The target is a bacterial Dam-replacing protein HTH domain-containing protein.

Target sequence: MVRFSLLKIKKFEEKSKIINNWNKTKFLRNTKLEQKGWLIDIIFCIEKMKKQNFTLQELYTFVPYLKTKYPNNNFIEDKIRQQLQVLRDKNYLTFESRGKYKIKV

Starting nanobody, numbered sequentially along the chain: EVQLVESGGGLVQPGGSLRLSCTASGMDVSSSAMGWYRQAPGNQRELAATITNLGITFYADSVKGRFTISRDKNTVYLQMNSLKPEDTAVYYCHLYDVAPDRPARSYWGQGTQVTVSS

Every structure and binding effect here is computed, not measured.

## Positions 58 and 98

The binder's F58, in CDR2, rests against target F44, K48, F62 and Y65, while its V98, in CDR3, meets Q57 and Y60. Does F58->I + V98->M retain less predicted affinity than the starting design, our reference?

Yes, far less. No reliable pose emerges. Losing the aromatic ring may matter, but either swap could be responsible.

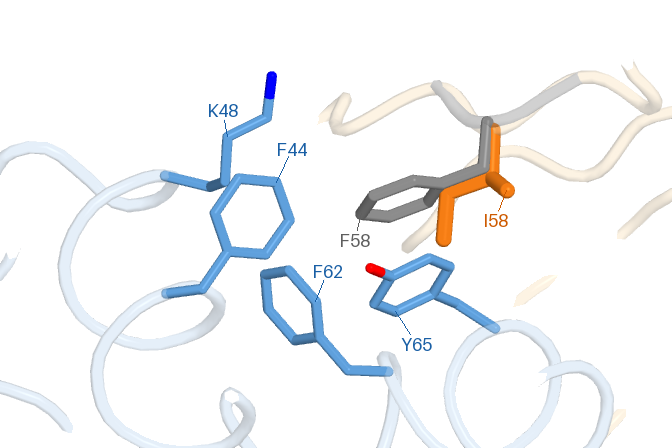
F58->I overlaid on the reference pose near F44, K48, F62 and Y65, with old side chain gray, new orange and target residues blue. Each close-up shows one of several predicted models, with close polar atoms joined by dashes; some don't hold up in repeat predictions, and the text doesn't count them.

## Positions 54 and 56

In CDR2, L54 touches target M49 and E58, and I56 touches K48, M49 and F62. Does L54->D + I56->M loosen the predicted hold?

Yes, greatly. M56 keeps the same partners. D54 forms a salt bridge with target K51 but sits near E58, whose like charge may outweigh that attraction.

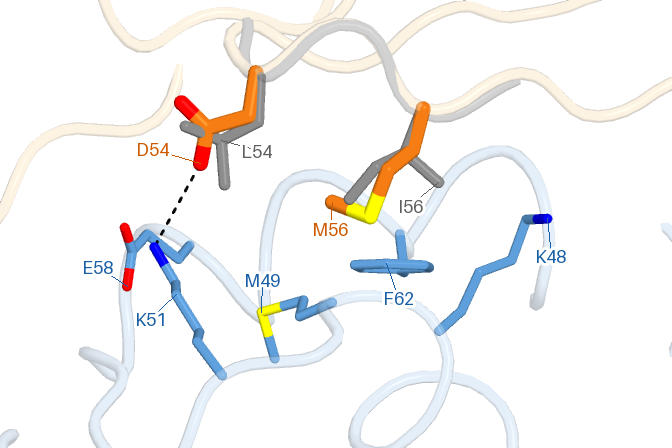
L54->D + I56->M near K48, M49, K51, E58 and F62, with the reference overlaid on the new pose.

## Positions 33 and 56

A33, in CDR1, lies against target T61, and I56 against K48, M49 and F62. Is A33->F + I56->Y predicted to bind worse?

Yes, much worse, with no dependable pose. One or both rings may be too bulky.

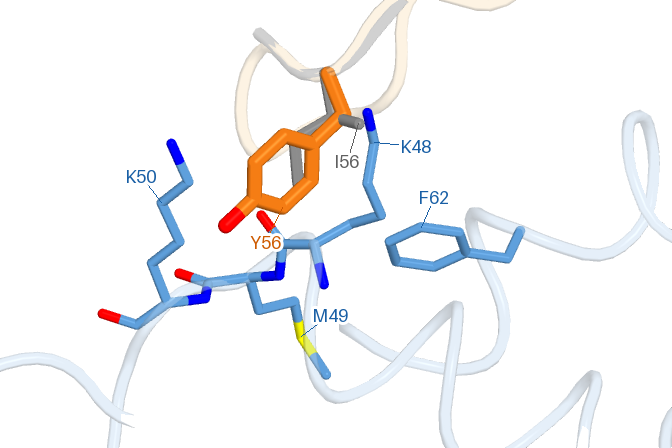
I56->Y overlaid on the reference pose near K48, M49 and F62.

## Positions 54 and 96

L54 contacts target M49 and E58. Y96, in CDR3, contacts V63 and P64 and hydrogen-bonds to E77. Is L54->E + Y96->F expected to bind less or more avidly?

Far less avidly. E54 pairs with K51 but again brings negative charge near E58. F96 keeps its packing and loses the hydrogen bond. Either could be costly.

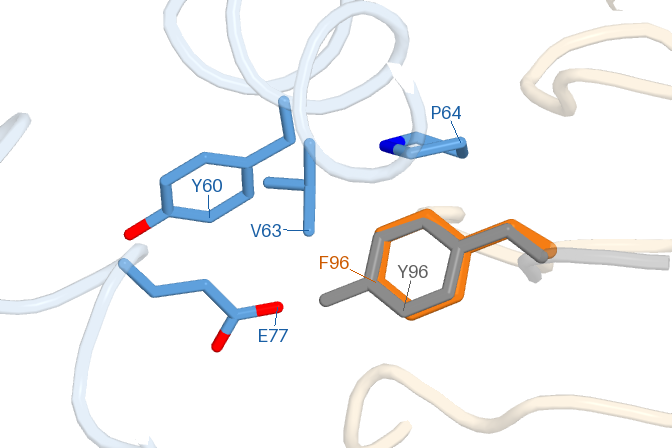
Y96->F beside Y60, V63, P64 and E77.

## Positions 99 and 100

In CDR3, A99 grazes target Q57 and P100 rests on it. Should A99->Q + P100->E count as a predicted downgrade?

No, an upgrade, and it becomes the reference. Both positions meet Q57 much as before, while binder V98 gains contact with T61. The loop may settle better, though neither swap can take sole credit.

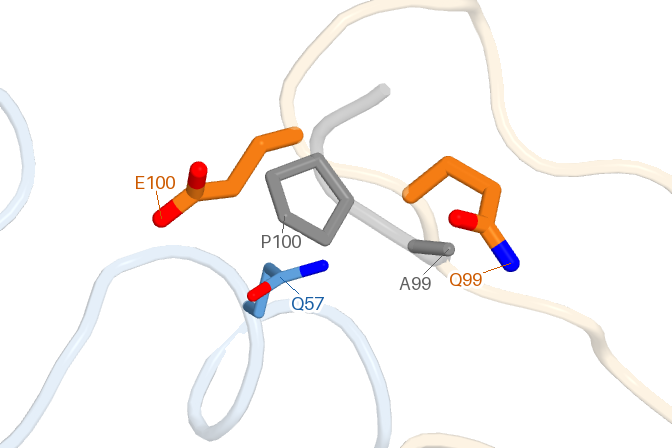
A99->Q + P100->E beside Q57.

## Positions 52 and 58

T52, in CDR2, touches target T61, and F58 touches F44, K48, F62 and Y65. Does T52->Q + F58->W retain less computed affinity?

Yes, far less. Q52 adds a hydrogen bond to T61 and contact with F62. However, W58 abandons F44, K48 and F62 for Y65 and T68, and binder T50 loses P64. The larger ring probably cannot fit where phenylalanine sits.

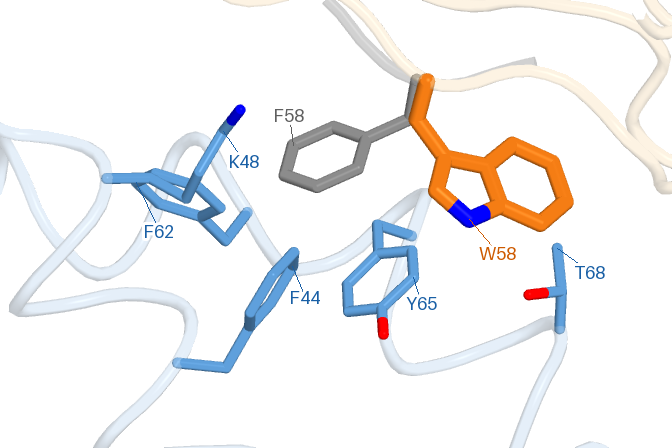
F58->W among F44, K48, F62, Y65 and T68.

## Positions 96 and 100

Y96 meets target V63, P64 and E77, and E100 meets Q57. Does Y96->L + E100->A reduce the modelled hold?

Yes, it does. L96 keeps V63 and P64 but cannot hydrogen-bond to E77, while A100 touches L56 and Q57. Losing the ring or its hydroxyl may be the cost.

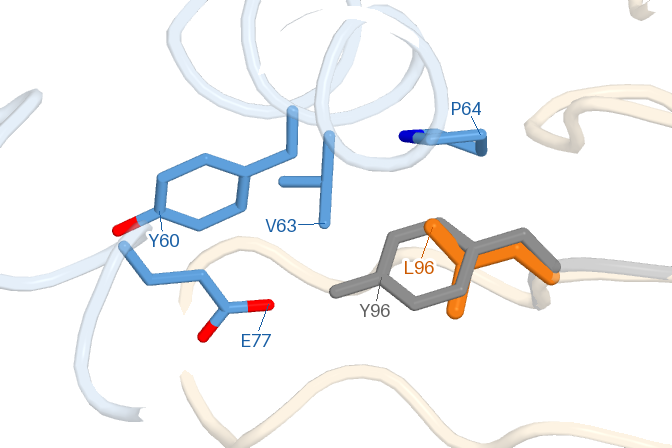
Y96->L beside Y60, V63, P64 and E77.

## Positions 31 and 104

S31, in CDR1, only brushes target T61, as A104, in CDR3, does E77. Is S31->K + A104->I worse in predicted binding?

No, it is comparable, so the reference stays. K31 remains peripheral. I104 leans on Y60 and E77, but binder V98 loses T61, perhaps an even trade.

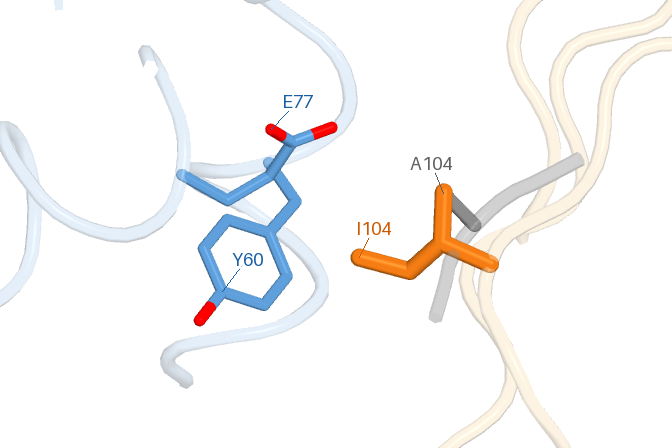
A104->I beside Y60 and E77.

## Positions 54 and 58

L54 lies on target M49 and E58, and F58 on F44, K48, F62 and Y65. Is L54->I + F58->Y predicted to bind less or more avidly?

Much less avidly. I54 keeps only M49. Y58 leaves F44, K48 and F62, touching Y65 and T68 and hydrogen-bonding to the latter. The original, largely nonpolar site seems not to accommodate a hydroxyl.

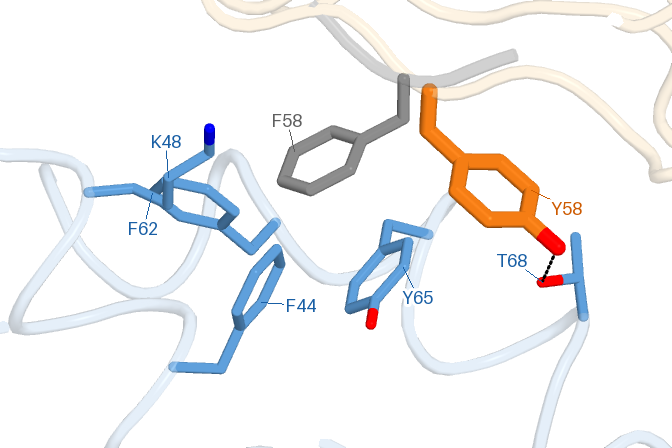
F58->Y among F44, K48, F62, Y65 and T68.

## Positions 58 and 96

F58 occupies the target patch around F62, and Y96 meets V63, P64 and E77. Is F58->Y + Y96->T a computed downgrade?

Yes, a large one, and the pose changes. Y58 now contacts V63, K67, N74, I76 and E77, hydrogen-bonding to the last two, while T96 hardly reaches T61 and P64. Altering both aromatics probably unseats the binder.

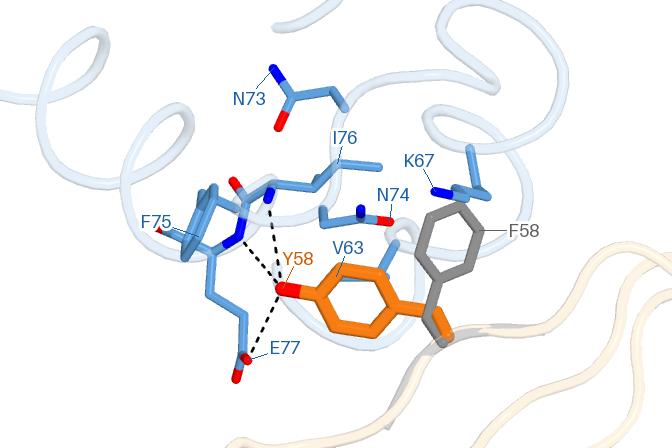
F58->Y near V63, K67, N74, I76 and E77, with the reference overlaid on the new pose.

## Positions 50 and 54

T50, in CDR2, rests on target P64, and L54 on M49 and E58. Does T50->W + L54->D retain less predicted affinity?

Yes, far less. W50 keeps P64 and hydrogen-bonds to the T61 backbone. D54 again lies between attraction to K51 and repulsion from E58. That recurring acid is suspect, though tryptophan's bulk may contribute.

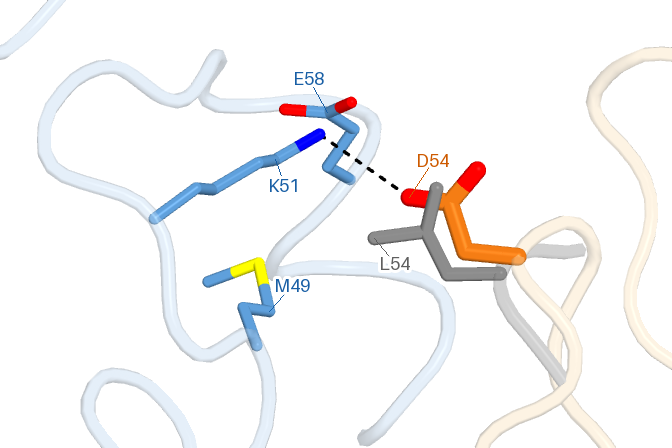
L54->D near M49, K51 and E58.

## Positions 54 and 104

L54 touches target M49 and E58, while A104 skims E77. Does L54->I + A104->H weaken the expected hold?

No, it is about the same, and neither swap is kept. I54 touches only M49, while H104 contacts Y60 and hydrogen-bonds to E77. Binder A33 gains P64 and N53 gains T61, but V98 loses T61. Isoleucine seems tolerable, which points to F58->Y as the liability in their earlier pairing.

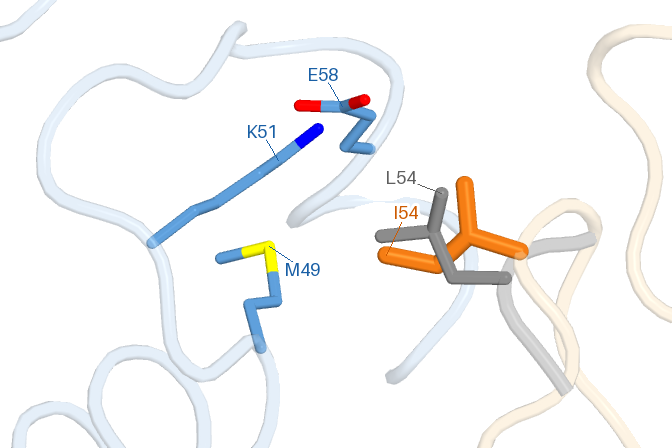
L54->I near M49, K51 and E58.

## Positions 97 and 104

D97, in CDR3, has no lasting target contact, and A104 just reaches E77. Is D97->A + A104->P predicted to bind worse?

No, better, and it becomes the reference. A97 still has no steady partner, P104 settles against Y60 and E77, and binder V98 loses T61. Isoleucine and histidine reached those same partners without a net gain, so contacts alone do not explain this. Proline's stiffness or removal of the aspartate may help.

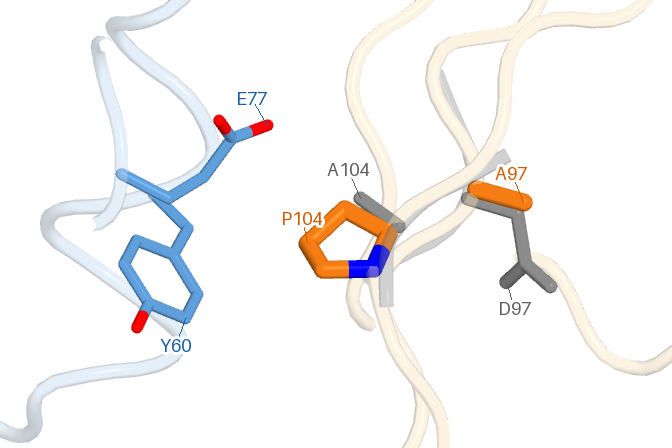
D97->A + A104->P, with Y60 and E77.

## Another look at 96 and 100

Y96 now touches target Y60, V63 and P64 and hydrogen-bonds to E77, while E100 rests on Q57. Is Y96->F + E100->K modelled to bind less or more avidly?

About equally, so the reference stands. F96 keeps only V63 and P64, and K100 grazes Q57. The hydroxyl seems dispensable here, casting suspicion on L54->E in the earlier Y96->F variant.

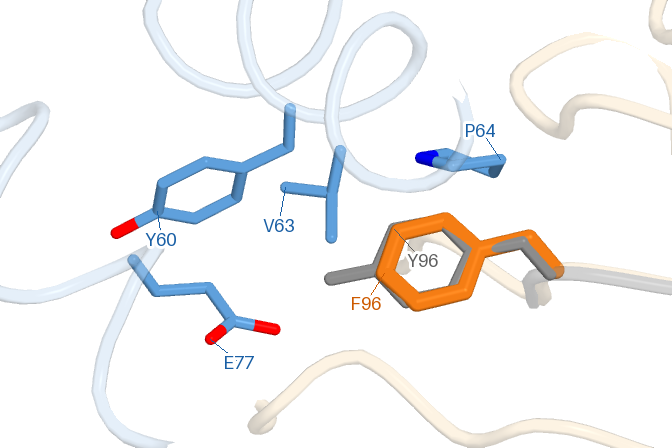
Y96->F beside Y60, V63, P64 and E77.

## Another look at 54 and 96

L54 now touches only target M49, and Y96 meets Y60, V63, P64 and E77. Is L54->R + Y96->L a predicted downgrade?

Yes, a severe one, with no trustworthy pose. Arginine might be repelled by nearby K51 and leucine lacks the ring, but their effects cannot be separated.

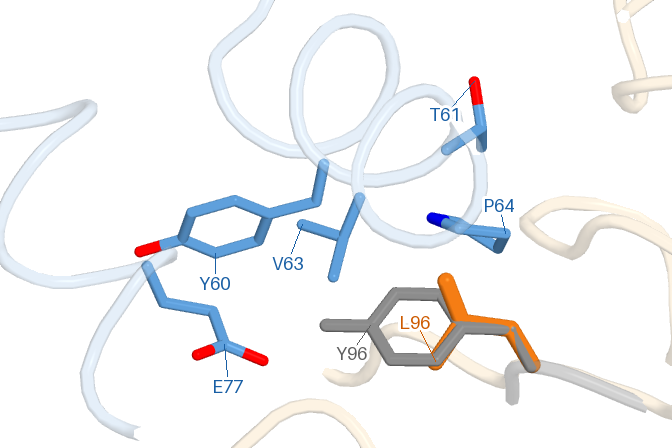
Y96->L overlaid on the reference pose near Y60, V63, P64 and E77.

## Positions 32 and 33

In CDR1, S32 brushes target T61 and A33 sits against it. Does S32->A + A33->P retain less computed affinity?

Yes, far less. A32 has no steady contact, P33 touches T61 and P64, and binder I56 loses M49. Proline may distort the backbone, since these small contact changes hardly explain the drop.

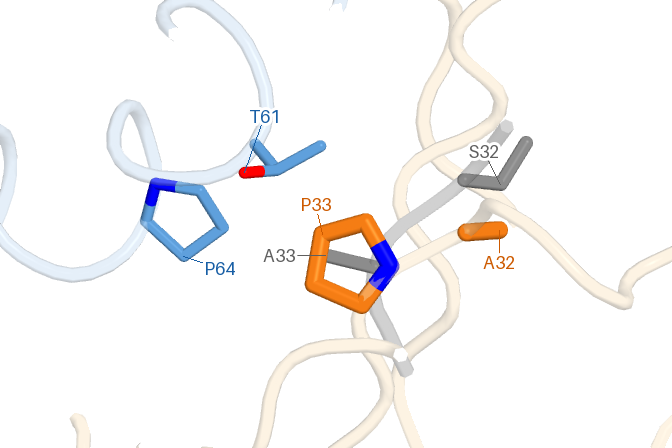
S32->A + A33->P beside T61 and P64.

## Positions 31 and 100

S31 skims target T61, and E100 rests on Q57. Does S31->T + E100->Q reduce the predicted hold?

No, it is essentially unaffected, and the reference stays. T31 and Q100 touch those partners only lightly. As lysine also suggested, position 100 seems not to need a negative charge.

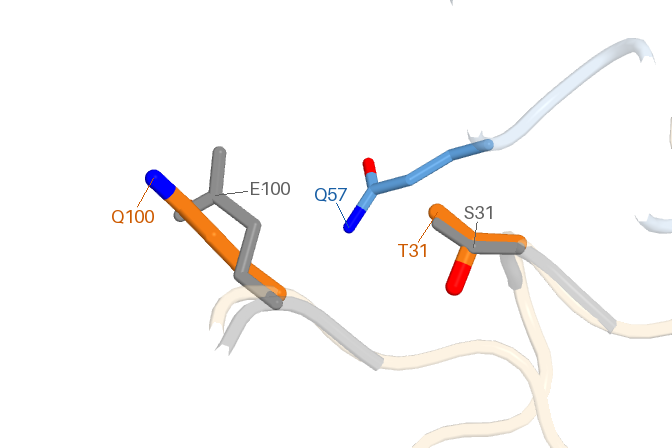
S31->T + E100->Q, with Q57.

## Positions 54 and 99

L54 lies on target M49, and Q99 grazes Q57. Is L54->G + Q99->P expected to bind worse?

No, comparably, and the reference is kept. G54 has no steady contact and P99 still grazes Q57. Binder A33 gains P64 and the V98 backbone hydrogen-bonds to Q57, so either leucine contributes little or these gains compensate.

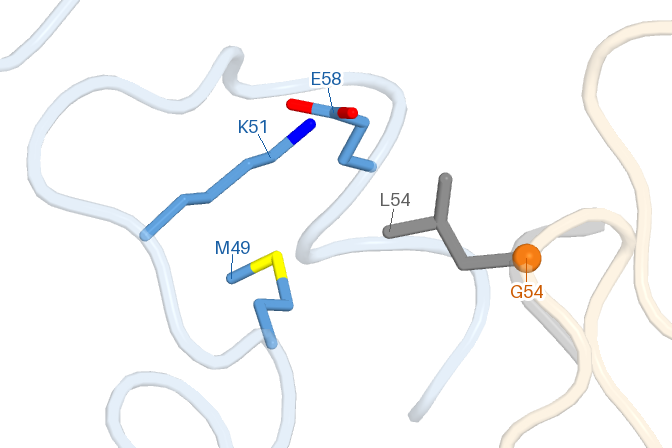
L54->G near M49, K51 and E58.

## What the predictions favor

The best design carries D97->A + A99->Q + P100->E + A104->P. It is predicted to bind far better than the start, with a confidently modelled interface.

Final sequence: EVQLVESGGGLVQPGGSLRLSCTASGMDVSSSAMGWYRQAPGNQRELAATITNLGITFYADSVKGRFTISRDKNTVYLQMNSLKPEDTAVYYCHLYAVQEDRPPRSYWGQGTQVTVSS

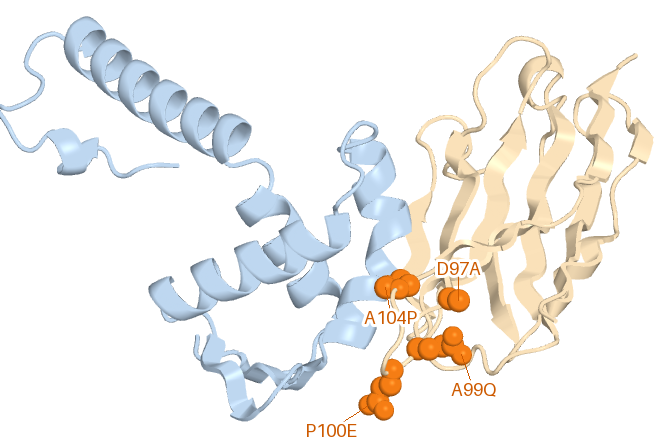
The final complex, with target pale blue, binder pale orange and changed side chains as orange spheres.

Against this helical surface, the predictions favor phenylalanine at binder position 58, meeting target F44, K48, F62 and Y65, with hydrophobic I56 alongside. Position 96 appears to need an aromatic ring over V63 and P64, its hydroxyl optional. Small A33, T50 and T52 sit against T61 and P64, V98 covers Q57 and Y60, and framework L47, never varied, meets T68.

Both predicted gains come from paired CDR3 swaps, ending with P104 against Y60 and E77. Positions 31, 99 and 100 look tolerant, and 54 accepts uncharged leucine, isoleucine or glycine. The predictions argue against charge at 54, replacing F58, losing the ring at 96, and bulk or proline near T61, although each was tested only alongside another swap.